The target is a Holliday junction resolvase from Lacticaseibacillus.

Target sequence: MTQYAQRAFTGEPLEGPIDFRLKIYRPIQKAGSKALKAKKVSGEILPTVKPDLDNVYKAVSDALTGIVYVDDNQVTDLLVIKRYSDNPRVEVEIKGLE

Starting binder sequence: DKNYFKLILSWDSEDKPILAFIPFDKNGEPLFETKAKFKTKYLDDMSDDDKAELSKLIRAFVLAVKEGKKPFYFNENGELVLIQ

Predicted starting complex, target first:
Amino acid sequence: MTQYAQRAFTGEPLEGPIDFRLKIYRPIQKAGSKALKAKKVSGEILPTVKPDLDNVYKAVSDALTGIVYVDDNQVTDLLVIKRYSDNPRVEVEIKGLE
Amino acid sequence: DKNYFKLILSWDSEDKPILAFIPFDKNGEPLFETKAKFKTKYLDDMSDDDKAELSKLIRAFVLAVKEGKKPFYFNENGELVLIQ
């Protein structure tokens, strides 16, 4: 059973205004006390280390241009955040606003 | 009527990155999830070349999903490989 990817996402690129949300969850450094790491997990301490938000946004937005939306000038609402996490990842969320 | 989707790029502690694409309907319900494995470094200290490489990988993955391709991964050269 080919239970994923078989229903293709075939929609035309979005043409109207877009809400673009990018959330970067950075790995927690191994150095440091248990208390420090707990504060990073809870979000009490925020990352002031790489990656730079604009670099990640440019890579993702360039990748999606012409496929998900026509032009990045359609982005009228932009959220880019960086947090520590025990589950390092990048989440991108795109939503048409009309 | 308006498209909504979520793209997730994750790394575990074993350097096994996963790229997932989850389109949603207008009610916020997920339609399906497609995953691929690939090799790339984490986002720290990205050069211009690193940014271009990441962008190409994401683009190739999203295009493959839109074309309804079967499960796939990106090999060590960054090439999309379909899984039999």

All structures and binding effects below are predicted rather than measured, and could be mistaken.

## Mutant 1: D12E+K70A

The predicted binding outlook for D12E+K70A is positive. Neither of these binder loop positions starts with a steady target contact, and Glu12 still has none. Ala70, however, packs against target Tyr4 and makes a backbone hydrogen bond to target Thr2. A small side chain may let this loop settle closer, although the two edits are not tested apart. Both carry forward, and this mutant becomes the parent, the design on which further edits are made.

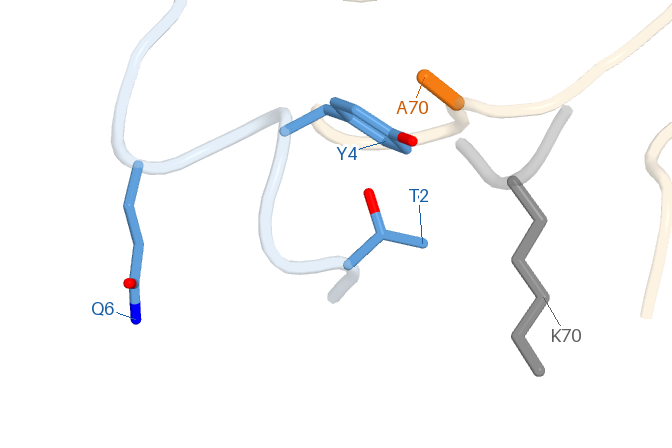
K70A beside target Thr2, Tyr4 and Gln6, with the old side chain gray, the new one orange and the target's residues blue. The close-ups each come from a single predicted structure, whose polar contacts are dashed; the text follows the consensus of the predictions, so the two can differ.

## Mutant 2: L9G+A70Y

When L9G+A70Y is introduced into the parent, predicted binding declines sharply. In the binder's first strand, Gly9 keeps the backbone hydrogen bond with target Val90 but loses leucine's packing against it. Glycine also tends to destabilize strands. Binder Tyr70 rests on target Met1, giving up alanine's contacts with target Thr2 and Tyr4. Either edit could be responsible, and neither is kept.

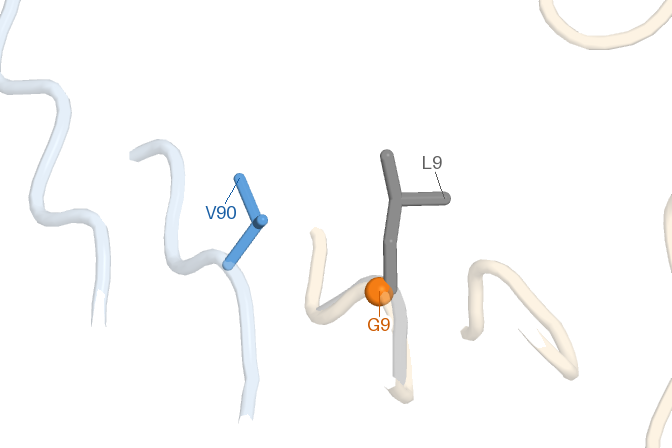
L9G beside target Val90.

## Mutant 3: I58D+A70Q

I58D+A70Q seems to hurt modelled binding severely. The mutant cannot be placed reliably on the target, so only the old contacts offer clues. In the parent, Ile58 of the first helix lies against target Ala63, and an aspartate would probably bury a charge there. Binder Gln70 might also crowd target Thr2 and Tyr4. The parent stays.

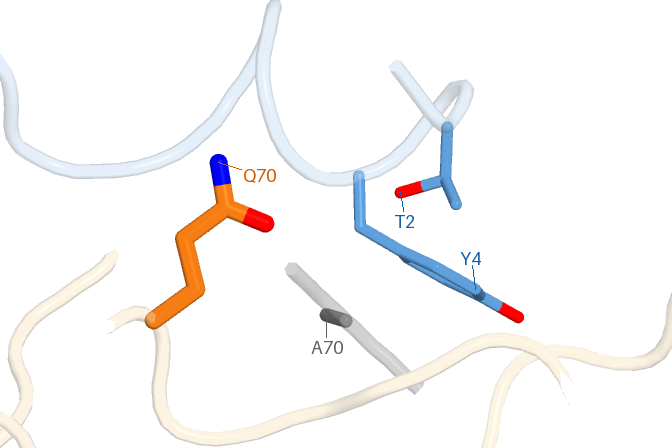
A70Q near target Thr2 and Tyr4, with the mutant laid onto the parent's pose.

## Mutant 4: R59H+A70L

Predicted binding deteriorates after R59H+A70L. On the binder helix, Arg59 packs against target Ala63 and Ile67 and hydrogen-bonds to the backbones of target Ala63 and Thr65. The shorter histidine keeps all of this except the Thr65 bond. Binder Leu70 loses the loop's steady hold on target Thr2 and Tyr4. The cost cannot be divided between the edits, and both are dropped.

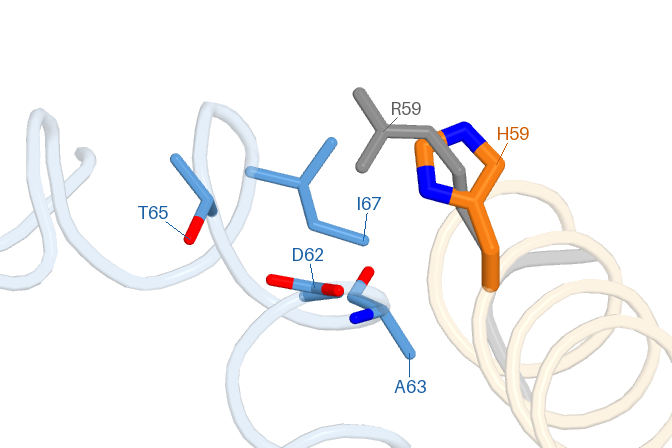
R59H with target Asp62, Ala63, Thr65 and Ile67.

## Mutant 5: L54M+L63V

For L54M+L63V, the computed verdict is neutral for binding. Both edits lie on the binder helix. Met54 only grazes target Ala59, where leucine packs against it, and Val63 preserves the contact with target Ile67. These positions appear to tolerate modest changes in hydrophobic shape. The parent is unchanged.

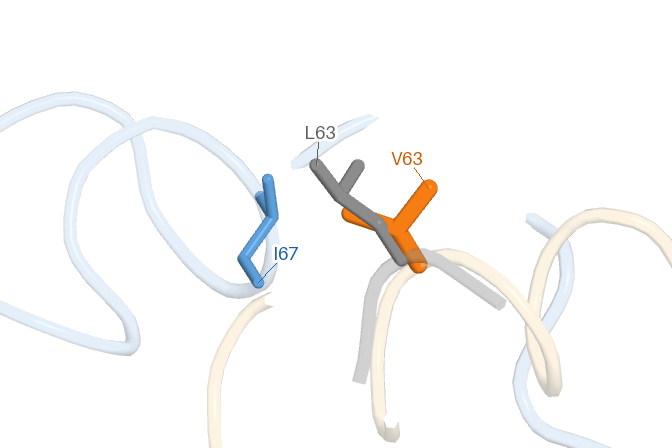
L63V next to target Ile67.

## Mutant 6: S10N+D44L

The predicted outlook for S10N+D44L is neutral. In the binder's first strand, Asn10 loses serine's hydrogen bond to the backbone of target Pro88. In a binder loop, Leu44 gives up the salt bridge with target Arg26 but still packs against target Lys50. Binder Trp11 gains contacts with target Arg26 and Pro51, which may compensate. Neither edit carries forward.

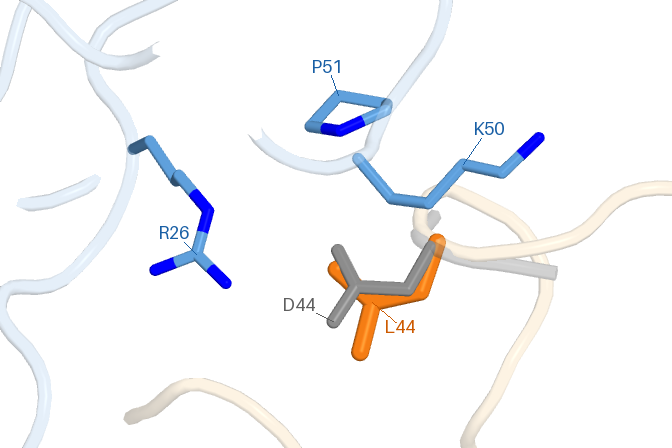
D44L with target Arg26, Lys50 and Pro51.

## Mutant 7: K6I+S10Q

With K6I+S10Q in the parent, binding is predicted to decline. Binder position 6, in the first strand, only brushes target Val92 and Glu93 with either side chain. Binder Gln10 trades the bond to target Pro88 for one to target Asn87, plus packing against target Arg89. Binder Tyr4 loses its hydrogen bond to target Glu93. These mixed changes do not clearly explain the decline. The parent stays.

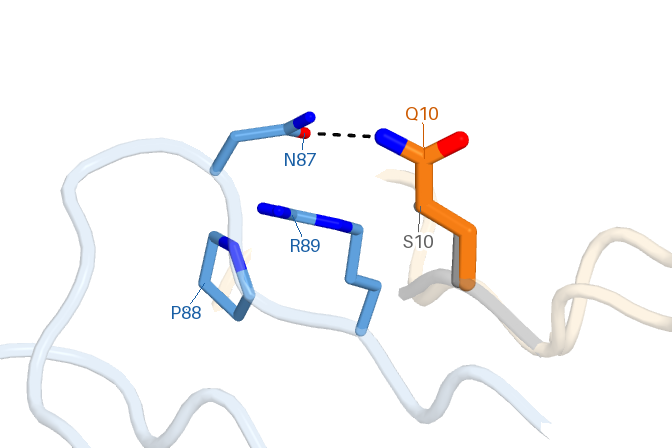
S10Q with target Asn87, Pro88 and Arg89.

## Mutant 8: Y42W+K66Q

Y42W+K66Q seems not to matter for predicted binding. Binder loop residue Tyr42 touches target Pro27, and the larger tryptophan also spreads over target Tyr25, Arg26, Pro88 and Arg89. On the binder helix, Gln66 keeps its contact with target Phe9 but loses lysine's packing with target Thr10 and Ile67 and its hydrogen bonds to the target backbone at Gly11 and Ile67. A gain and a loss may cancel, or both may be minor. Neither edit is kept.

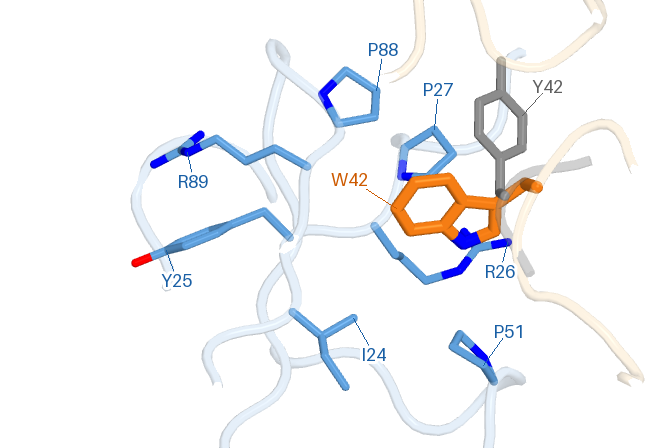
Y42W among target Tyr25, Arg26, Pro27, Pro88 and Arg89.

## Mutant 9: F5L+L43I

The computed verdict on F5L+L43I is destabilizing for binding. Phe5, in the binder's first strand, sits in a hydrophobic patch formed by target Phe9, Leu64, Val68 and Ile94. Leucine keeps the backbone pairing and the aliphatic contacts but no longer reaches target Phe9. Binder loop residue Ile43 touches target Pro51 and Val56 just as leucine does. The lost aromatic contact is the likelier cause, though it is not isolated. Both edits are dropped.

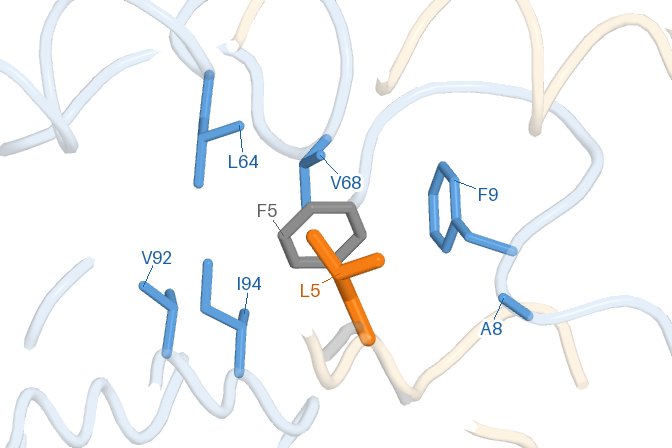
F5L among target Phe9, Leu64, Val68 and Ile94.

## Mutant 10: L7F+K51L

L7F+K51L has a positive predicted binding outlook. In the binder's first strand, Leu7 offers only a backbone hydrogen bond with target Val92. Phe7 keeps it and adds packing against target Leu64 and Val92, plausibly filling spare hydrophobic space. On the binder helix, Leu51 loses lysine's hydrogen bond to target Asn55 but lies against both that residue and target Ala59. A salt bridge also appears between binder Glu14 and target Lys30. The pair carries forward as the new parent.

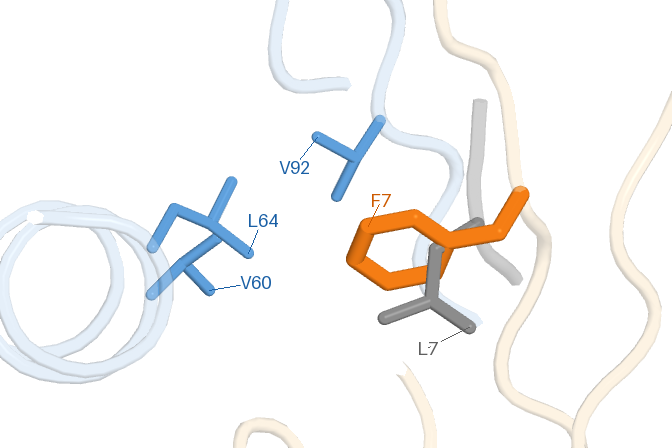
L7F with target Val60, Leu64 and Val92.

## Mutant 11: L43F+P71L

When L43F+P71L enters the new parent, predicted binding holds steady. Both edits are in binder loops. Phe43 retains contacts with target Pro51 and Val90 and also reaches target Ile24, while Leu71 loses proline's packing against target Tyr4. There seems to be room for a ring at binder position 43, but the pair brings no net gain and is not kept.

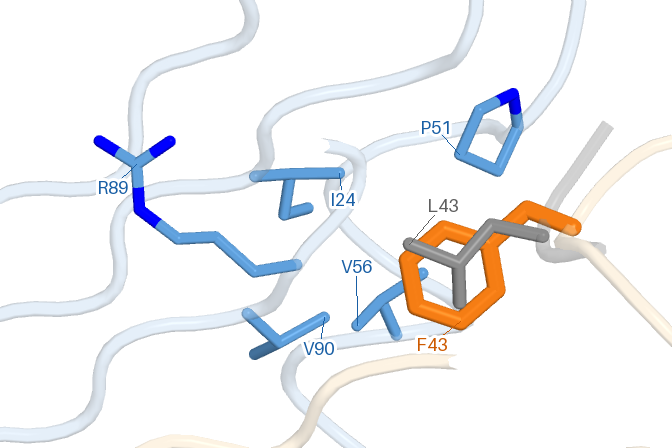
L43F among target Ile24, Pro51, Val56 and Val90.

## Mutant 12: E14R+R59Q

E14R+R59Q appears to make little difference to modelled binding. Binder loop residue Arg14 replaces the salt bridge to target Lys30 with a close approach of like charges. Binder Gln59 loses arginine's hydrogen bonds to the target backbone but still packs against target Ala63 and Ile67. Neither the salt bridge nor those bonds look essential, perhaps because water competes for them. The parent stays.

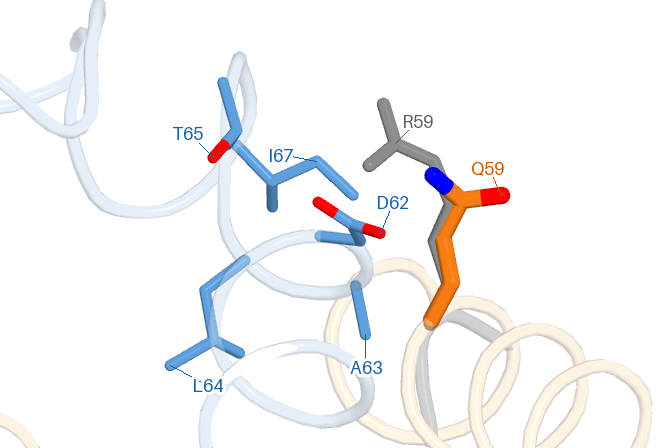
R59Q with target Ala63, Leu64, Thr65 and Ile67.

## Mutant 13: Y4F+D25E

Predicted binding remains comparable after Y4F+D25E. Lacking the hydroxyl, binder strand residue Phe4 cannot hydrogen-bond to target Glu93. It still packs there but loses contact with target Lys95. Binder loop residue Glu25 preserves the salt bridge to target Arg7 and adds packing against it. These conservative edits seem tolerated, but neither carries forward.

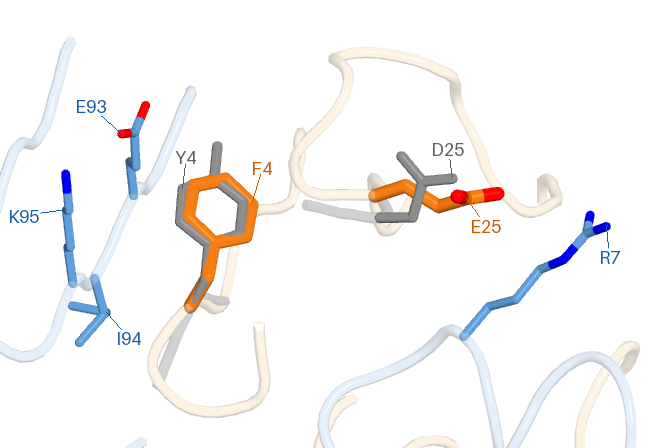
Y4F+D25E with target Arg7, Glu93, Ile94 and Lys95.

## Mutant 14: V62I+L82V

The computed verdict on V62I+L82V is neutral. On the binder helix, Val62 touches target Leu64 and Ile67, whereas isoleucine touches only the latter. In the binder's fifth strand, the shorter Val82 loses leucine's contact with target Met1. These particular contacts probably contribute little. The parent is unchanged.

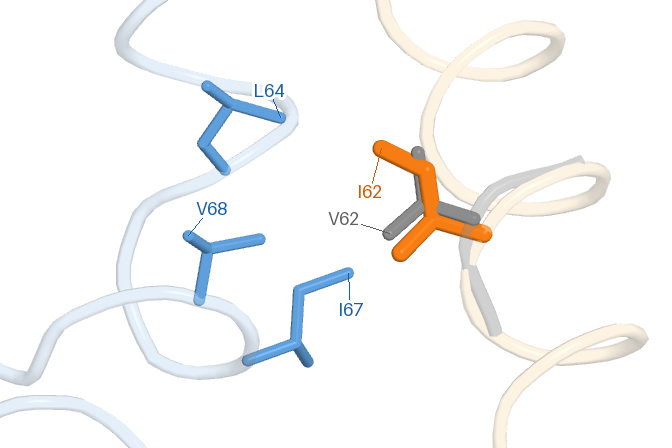
V62I with target Leu64, Ile67 and Val68.

## Mutant 15: F7H+R59I

The predicted outlook for F7H+R59I is strongly negative. No trustworthy arrangement of the complex emerges, so the new contacts are unknown. Judging from the parent, binder His7 would put a polar ring against hydrophobic target Leu64 and Val92. Binder Ile59 would replace a long, flexible side chain with a branched one beside target Ala63 and Ile67. Either could spoil the fit, and both are dropped.

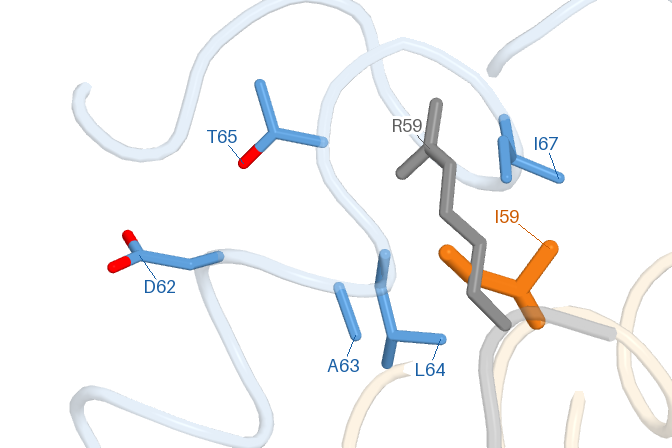
R59I with target Ala63, Leu64, Thr65 and Ile67.

## Mutant 16: P23I+L51K

When P23I+L51K is introduced into the parent, predicted binding improves. Restoring binder Lys51 recovers the hydrogen bond to target Asn55 and gives up the contact with target Ala59. Position 23, in the binder's second strand, has no steady target contact before or after, so any effect there is probably indirect. Binder Met46 also gains packing against target Asn55 and Val56, while a few other loop contacts are lost.

Both edits carry forward. The reversal suggests, without proving it, that the gain in mutant 10 owes more to Phe7 than to Leu51.

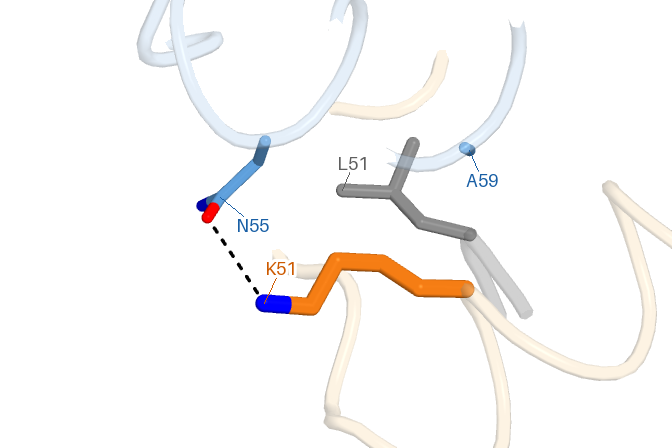
L51K beside target Asn55 and Ala59.

## Mutant 17: S10A+R59V

S10A+R59V seems to hurt predicted binding greatly. The binder shifts on the target. Its Val59 loses the contacts with target Ala63 and Thr65 and lies against target Phe9 and Ile67. Its Ala10 packs against target Arg89, which serine only skims. In the shifted pose, binder Phe5 leaves target Phe9 and Leu64, and binder Leu9 no longer packs against target Val90. Valine's branching close to the backbone may disturb how the helix sits, though its effect is not isolated. The parent stays.

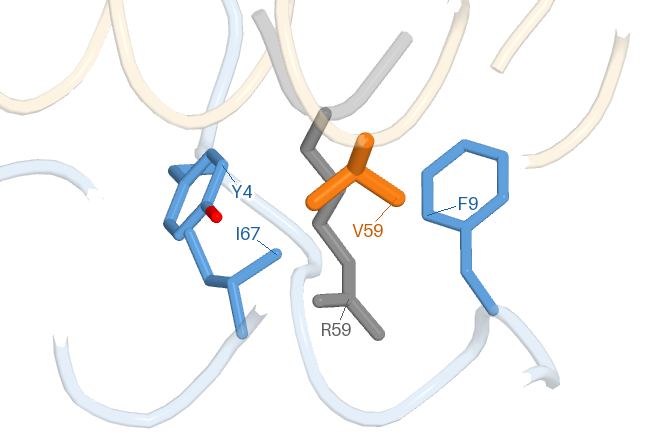
R59V near target Tyr4, Phe9 and Ile67, with the old binder laid onto the new pose.

## What this target wants

The best design is mutant 16, which is predicted to bind far better than the start and differs from it by L7F+D12E+P23I+K70A.

Final binder sequence: DKNYFKFILSWESEDKPILAFIIFDKNGEPLFETKAKFKTKYLDDMSDDDKAELSKLIRAFVLAVKEGKAPFYFNENGELVLIQ

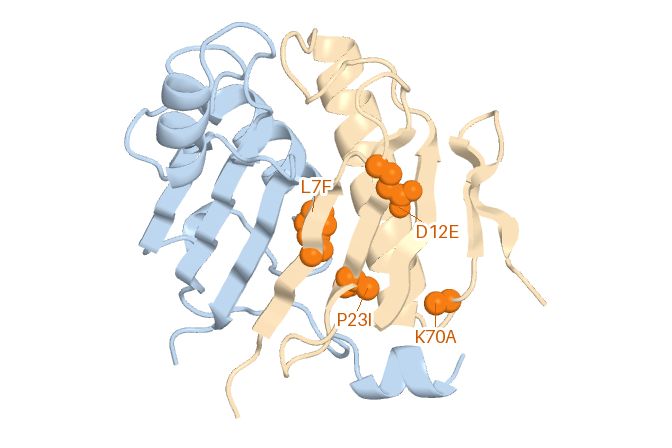
The whole final complex, with the target pale blue, the binder pale orange and the side chains that differ from the start as orange spheres.

The predictions favor a binder strand that pairs with the target backbone at Val90, Val92 and Ile94 and carries large hydrophobic side chains. Binder Phe5 and Phe7 cover the patch around target Leu64, and binder Leu9 rests on target Val90. Mutants that make these positions smaller or polar fare worse, though always alongside a second edit.

On the binder helix, the favored design sets hydrophobic residues at 54, 58, 62 and 63 against target Ala59, Val60, Ala63, Leu64 and Ile67, with binder Lys51 and Lys66 supplying hydrogen bonds on either side. Binder position 59 seems to prefer a long, flexible, polar side chain: arginine and glutamine are both accommodated, while histidine, isoleucine and valine appear only in mutants with weaker predicted binding.

Among the binder loops, the predictions favor a small alanine at 70, next to target Tyr4, and accept larger rings at 42 and 43. The salt bridges from binder positions 14 and 44 appear dispensable. The edits to be wary of are glycine in the pairing strand, a polar ring at 7, a charge at 58, a beta-branched residue at 59 and bulk at 70.